# Substitutions in a nanobody against thioredoxin

The surface of thioredoxin covered by this nanobody took in the active-site cysteine pair, a neighbouring loop with hydrophobic side chains and accessible backbone groups, and a stretch running from an aspartate into a short helix.

Target sequence: MMVNEIKNSQQFEQQVLNSANPVFVDFWAECCGPCRSVSPVVEELSTEYDGKVDFVKINVDENGELAQKYSVFSIPTITIFKNGEVVSQKVGASTKESFKTMIDSALS

Starting nanobody: QVQLQESGGGLVQPGGSLRLSCAASGSVGRFYGAGWYRQPPGKQREWVATIWSGGTTIYADSVKGRFAISRDNAKNTVYLQMNDLKPEDTAVYYCNAQDDNGDSWGQGTQVTVSS

The predicted pose of the binder on its target:
Amino acid sequence: MMVNEIKNSQQFEQQVLNSANPVFVDFWAECCGPCRSVSPVVEELSTEYDGKVDFVKINVDENGELAQKYSVFSIPTITIFKNGEVVSQKVGASTKESFKTMIDSALS
Amino acid sequence: QVQLQESGGGLVQPGGSLRLSCAASGSVGRFYGAGWYRQPPGKQREWVATIWSGGTTIYADSVKGRFAISRDNAKNTVYLQMNDLKPEDTAVYYCNAQDDNGDSWGQGTQVTVSS
Repeated sequence: MMVNEIKNSQQFEQQVLNSANPVFVDFWAECCGPCRSVSPVVEELSTEYDGKVDFVKINVDENGELAQKYSVFSIPTITIFKNGEVVSQKVGASTKESFKTMIDSALS
Repeated sequence: QVQLQESGGGLVQPGGSLRLSCAASGSVGRFYGAGWYRQPPGKQREWVATIWSGGTTIYADSVKGRFAISRDNAKNTVYLQMNDLKPEDTAVYYCNAQDDNGDSWGQGTQVTVSS
């Protein structure tokens, strides 16, 4: 698995804000059915973009302040960071192709 | 399909308190998130508070320290305790619940804060 779990704000700073690569962030929680349907798609993408994009997940129940800071009020929410800034955000489950479009835009 | 019904709104003086309730019925899945939004007169609906299934709560800056969201899983009900109410809190308050079938919304309850 190439999707790292962020457990606190220090890991978020190190692995997301200070990353040299764009970072694909999956905001999720336990018992979220749509989050589970997105998970295997994110795993496939993490393999396909290995070395180009970093992939992380953030549990909103464990990281409420991070979720609020980035306006995550519904899950799943996908957020792409580039150079420490949000460049894209998508709320709700979506297709692999939609996520690929988001990622490819951030890489261009 | 989940149906949501808000209650507890009304007219209150500045500095007063109200507790809103949001009861869920119908084909109820387990909520992994619930929240309150409000629509002030002549404005767009705005987010107020969210509670996740793990119990974590988050609040809009305008209501932090005055409002408290909670849930009672046995009653399938979400609450919003509103203290130190101000005229700018006047709005229709809507509850929202998130489950495997998507987001559900109530019909709204009016809260009016006026002297």

Residues are numbered sequentially along each chain, not by an antibody scheme. All structures and changes in binding came from computational prediction, and none was measured experimentally. Each variant was made from the running best, initially the starting nanobody, and compared with it.

## Variant 1: Y to V at position 32, Y to Q at position 59

This pair was predicted to weaken binding. In CDR1, Y32 had rested against target C31, C32, P34 and I75, while the backbone of Y59 in CDR2 had hydrogen-bonded to target Q68. The variant could not be placed reliably on the target, and the two effects could not be separated.

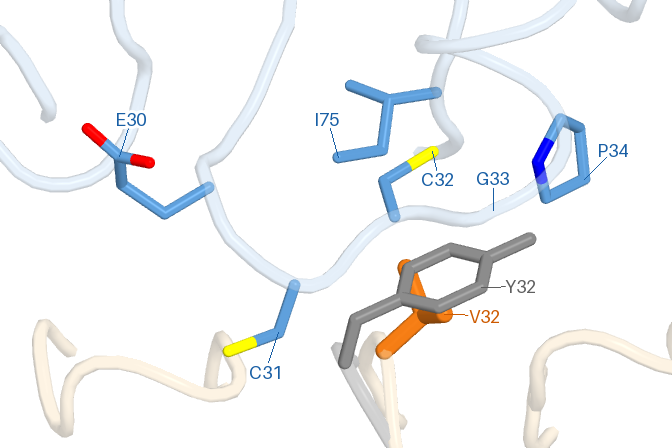
Y to V at position 32, with the old side chain gray, the new one orange, and target residues including C31, C32, P34 and I75 blue. Only one of the repeated predictions is pictured each time, with dashes for its possible hydrogen bonds; a bond that most other predictions lack is treated as absent in the text.

## Variant 2: Y to F at position 32, T to P at position 50

Computed binding went down sharply, and no dependable pose emerged. Phenylalanine kept the ring at position 32 but lacked the hydroxyl. Binder T50 had only grazed target F73, although proline there might have distorted the strand leading into CDR2. Either substitution could have been responsible.

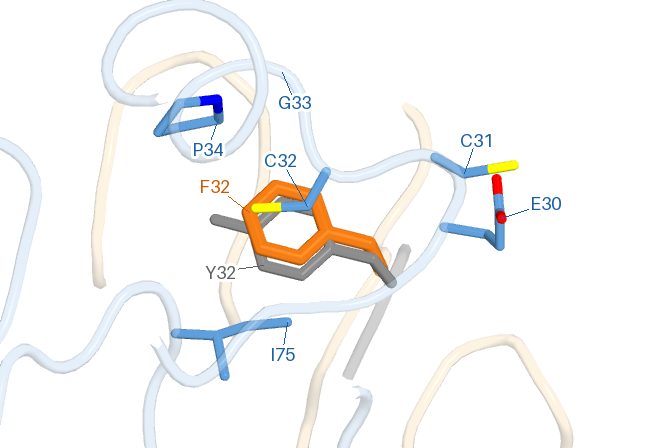
Y to F at position 32, near target C31, C32, P34 and I75.

## Variant 3: T to H at position 56

The variant ranked far lower. Binder T56 had lain against target D61 and hydrogen-bonded to its backbone. With histidine the binding mode became uncertain, suggesting that the larger ring could not replace a compact hydroxyl-bearing side chain.

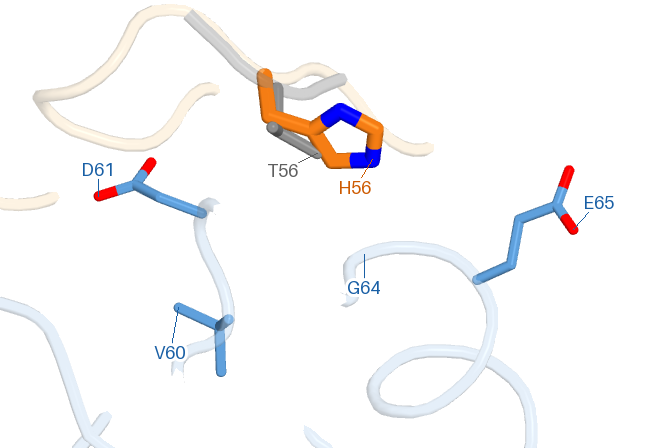
T to H at position 56, beside target V60, D61, G64 and E65.

## Variant 4: G to F at position 55

Predicted affinity was about the same, and the substitution was not kept. Both residues made only glancing contact with target D61, so the added ring apparently found nothing to bury itself against.

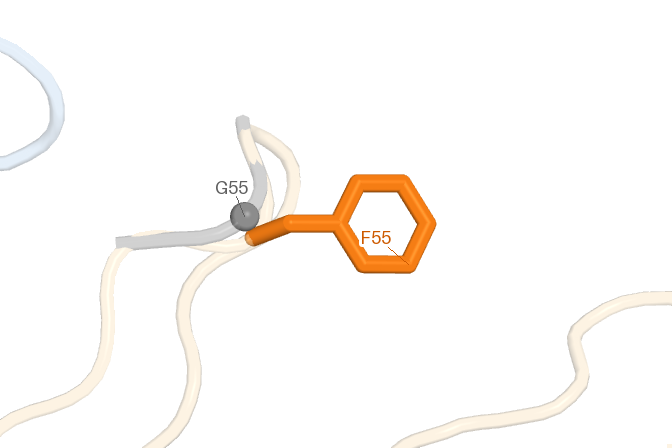
G to F at position 55, with no target residue close enough to draw.

## Variant 5: W to L at position 52

Leucine was predicted to destabilize the complex greatly. Binder W52 had spanned target V60, D61, F73, S74 and I75, a largely hydrophobic patch, and the variant had no trustworthy pose. Hydrophobicity alone seemed insufficient, perhaps because leucine lacks a broad, flat face.

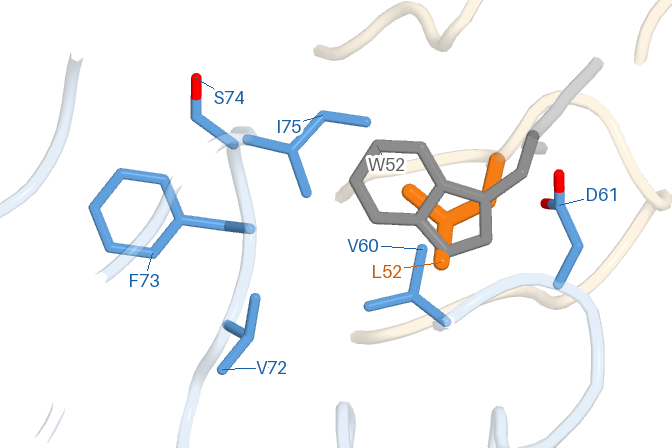
W to L at position 52, facing target V60, D61, F73, S74 and I75.

## Variant 6: W to R at position 52

Arginine also ranked far lower and left the complex unresolved. Putting a charge where tryptophan had covered target V60, F73 and I75 would probably carry a heavy desolvation cost, even with the target's acidic D61 nearby.

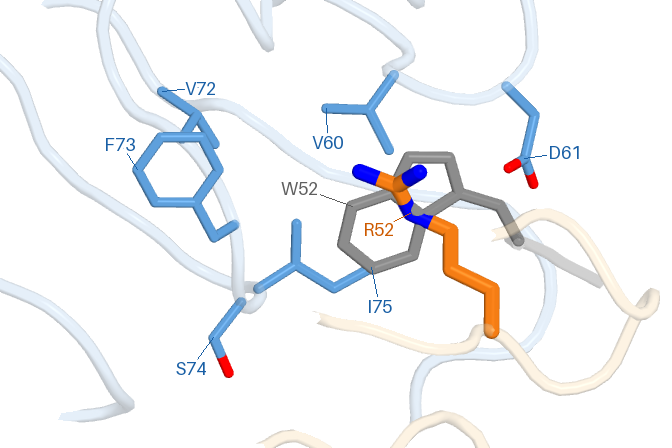
W to R at position 52, facing target V60, D61, F73, S74 and I75.

## Variant 7: S to A at position 53

Computed binding was essentially unchanged, so serine stayed. It had brushed target E30 and D61, whereas alanine brushed only D61. The hydroxyl appeared to contribute little.

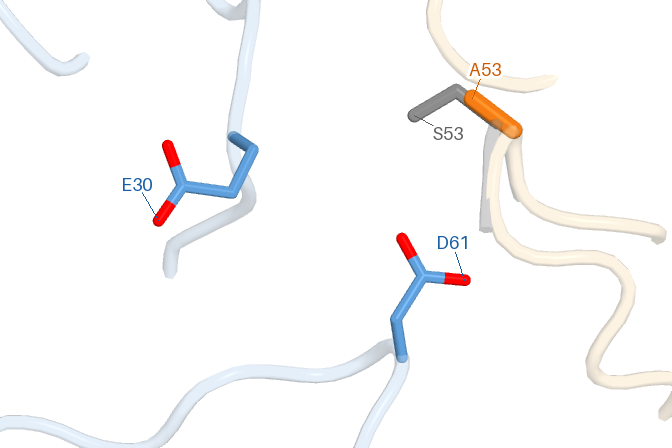
S to A at position 53, near target E30 and D61.

## Variant 8: T to V at position 50

Valine was predicted to strengthen binding, and this variant became the running best. Where threonine had scarcely reached target F73, valine packed against it. The two are similar in shape, but a methyl in place of a hydroxyl probably made a better neighbour for the phenyl ring. Elsewhere, binder T56 gained a hydrogen bond to target D61, and framework W47 lost its packing against target Q68.

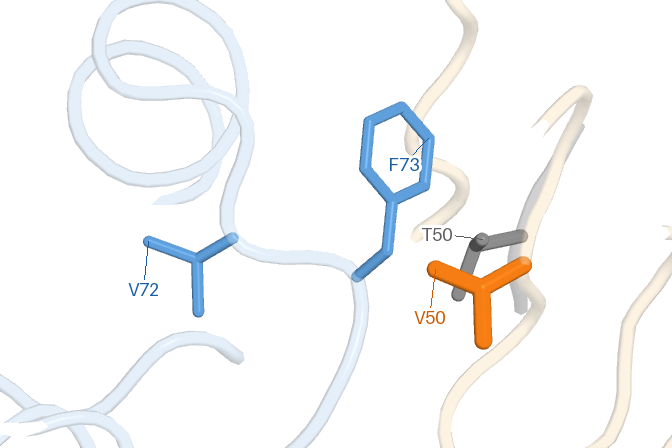
T to V at position 50, beside target V72 and F73.

## Variant 9: Y to R at position 32

Predicted affinity was much lower. In the running best, Y32 had covered target C31, C32, P34 and I75 and hydrogen-bonded to the I75 backbone. The arginine variant had no reliable placement, plausibly because a flexible, charged chain matched this nonpolar surface poorly.

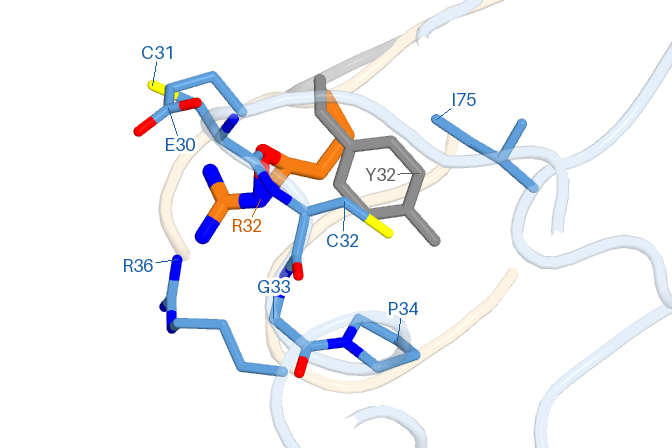
Y to R at position 32, near target C31, C32, P34, R36 and I75.

## Variant 10: W to F at position 52

This variant ranked higher, and F52 was carried forward alongside V50. Phenylalanine lay against target V60, F73, S74 and I75, just as tryptophan had in the running best. Binder T56 exchanged its hydrogen bond to the target's D61 backbone for one to the V60 backbone, framework K64 came against target Q68, and binder Y32 lost its bond to target I75.

Taken with leucine and arginine, this suggested that the patch favored an aromatic ring, and that the smaller ring let its neighbours settle more comfortably.

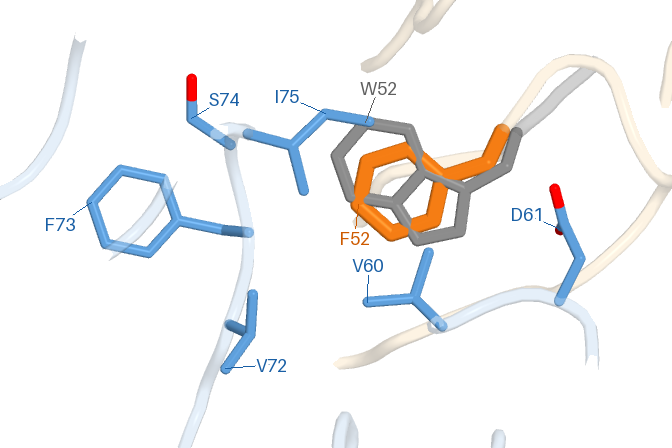
W to F at position 52, facing target V60, F73, S74 and I75.

## Variant 11: A to S at position 34

The ranking hardly moved, and alanine was retained. Neither residue made lasting contact with the target. Binder I58 gained packing against target F73 while binder Q98 lost a hydrogen bond to target S74, indirect shifts that may have offset each other.

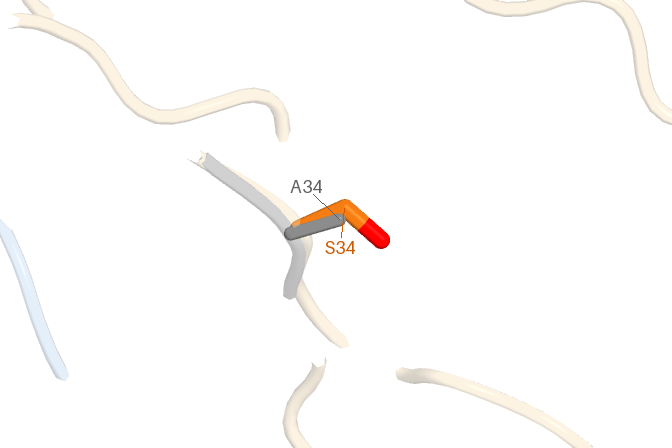
A to S at position 34, with no target residue near enough to show.

## Variant 12: S to G at position 53

Predicted affinity stayed level, leaving the running best in place. Glycine gave up serine's faint contact with target E30 and still skimmed D61, while binder T56 regained its bond to the D61 backbone. As with alanine, the side chain here seemed to matter little.

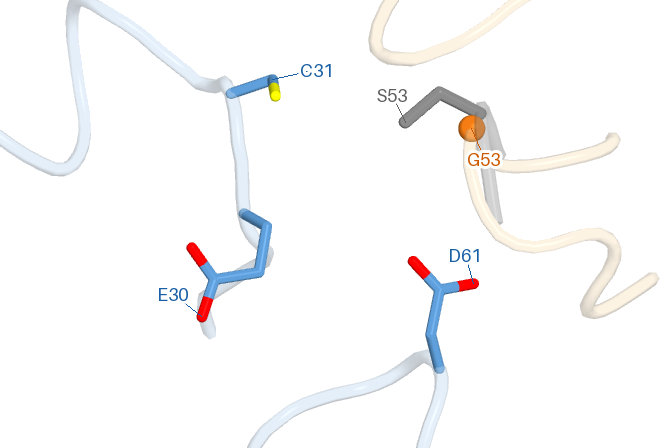
S to G at position 53, near target E30, C31 and D61.

## Variant 13: Y to I at position 59, D to E at position 100

Together these were predicted to destabilize the complex. I59 preserved the main-chain hydrogen bond to target Q68, but binder K64 no longer packed against that residue. In CDR3, D100 had hydrogen-bonded to the backbone of target G33, whereas E100 merely grazed G33 and P34. Glutamate's extra methylene may have misplaced the carboxylate, though neither substitution was tested alone.

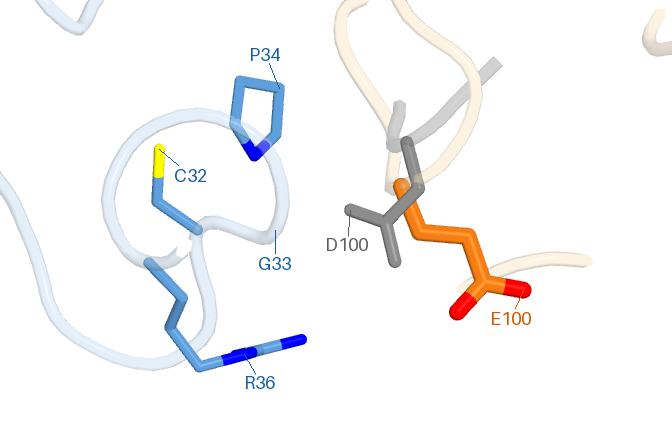
D to E at position 100, near target C32, G33, P34 and R36.

## Variant 14: Y to V at position 32

On its own, this substitution sent computed binding down steeply. Tyrosine had rested on target C32, P34 and I75, and with valine no pose was convincing. A short, branched side chain presumably could not span that surface, so both this result and the arginine one pointed to a need for the ring.

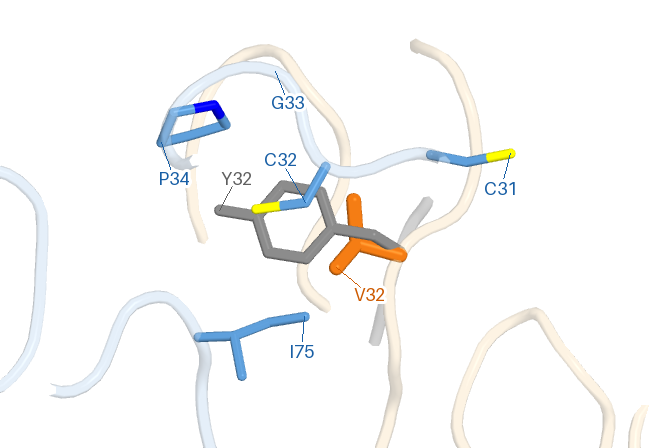
Y to V at position 32, beside target C31, C32, P34 and I75.

## Variant 15: F to M at position 52

Methionine was predicted to weaken binding severely. The ring that had covered target V60, F73, S74 and I75 was gone, and the variant's own contacts could not be established. Like leucine, methionine is hydrophobic but not aromatic, which reinforced the inference that a flat, rigid face mattered here.

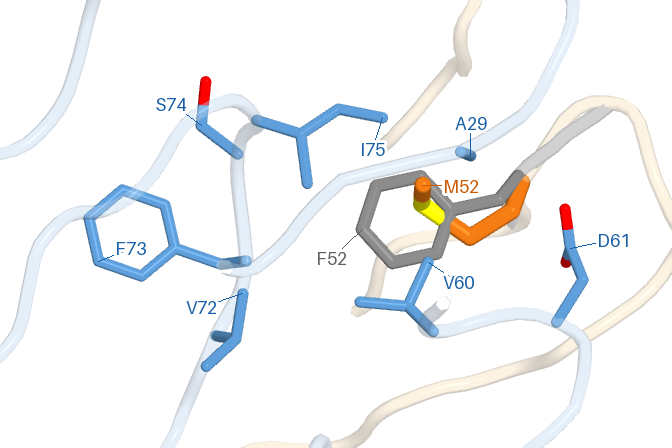
F to M at position 52, laid onto the earlier design's pose near target V60, F73, S74 and I75.

## Variant 16: T to I at position 56

The variant ranked lower. Threonine had hydrogen-bonded to the target's V60 backbone and, through both side chain and main chain, to D61. Isoleucine only packed against target D61 and G64. Binder I58 gained contact with target F73, while binder K64 lost its packing against Q68. As with histidine, losing a small, well-placed hydroxyl was the likely cost.

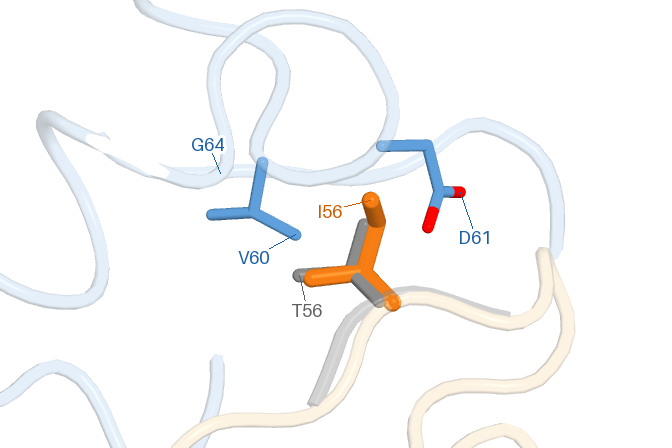
T to I at position 56, beside target V60, D61 and G64.

## Variant 17: R to Y at position 30, S to G at position 53

Computed binding went up, and both substitutions entered the running best. Binder R30 had made no persistent contact, but Y30 settled against target C31, whose sulfur-bearing side chain can suit an aromatic ring. G53 lightly touched target D61, without serine's brush against E30. Because glycine alone had been neutral on the same background, tyrosine probably supplied the gain, though the two may have cooperated.

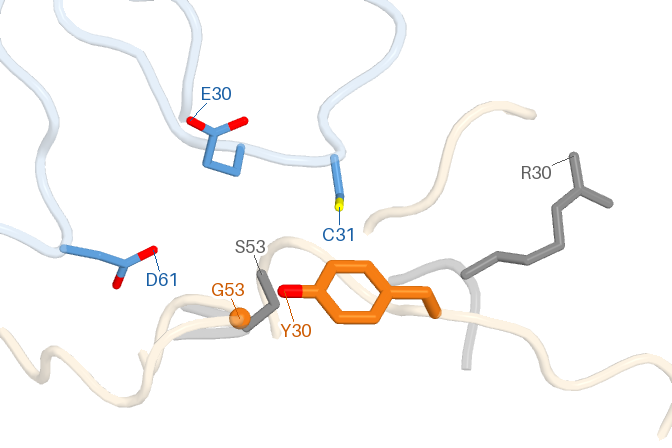
R to Y at position 30 and S to G at position 53, near target E30, C31 and D61.

## Variant 18: G to V at position 54, Y to G at position 59

Predicted affinity was far lower. The backbone hydrogen bond from G54 to target D61 gave way to simple packing by valine. Binder T56 also lost its hydrogen bond and packing with target V60, and its main-chain bond to D61. G59 still bonded to target Q68. Valine may have disrupted a turn that relied on glycine's flexibility, but removing the tyrosine could also have contributed.

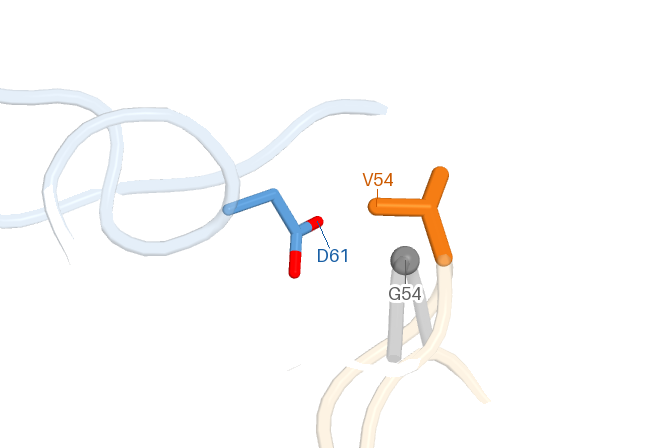
G to V at position 54, beside target D61.

## The resulting design

The overall best was variant 17, which ranked far higher than the start and had a confidently predicted interface. It carried R to Y at position 30, T to V at position 50, W to F at position 52 and S to G at position 53.

Final sequence: QVQLQESGGGLVQPGGSLRLSCAASGSVGYFYGAGWYRQPPGKQREWVAVIFGGGTTIYADSVKGRFAISRDNAKNTVYLQMNDLKPEDTAVYYCNAQDDNGDSWGQGTQVTVSS

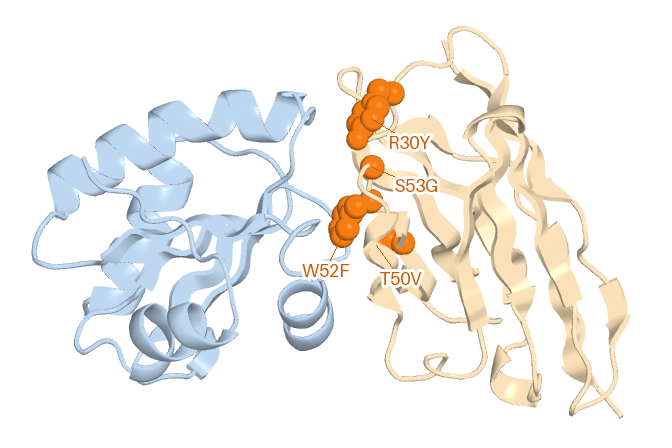
The whole final complex, with the target pale blue, the binder pale orange and the side chains that differ from the start as orange spheres.

## What this target wants from a binder

The predictions favored aromatic rings over the target's nonpolar patches: binder F52 on V60, F73, S74 and I75, binder Y32 on C32, P34 and I75, and probably binder Y30 on C31. At position 50, valine was preferred to threonine against target F73, which framework W47 also contacted.

Around this core, they favored precisely placed polar groups. Binder G54 and T56 hydrogen-bonded to target D61, and binder D100 bonded to the target's G33 backbone and formed a salt bridge with R36. Target Q68 met the binder's Y59 backbone, with I58 and K64 packed alongside. Binder positions 34, 53 and 55 were indifferent to the single substitutions tried.

The predictions argued against non-aromatic residues at positions 32 and 52, and against larger side chains lacking a hydroxyl at 56. Proline at 50, valine at 54, glutamate at 100, phenylalanine at 32 and replacements for Y59 appeared only in pairs that ranked lower, so each warrants caution although its own effect remained unknown.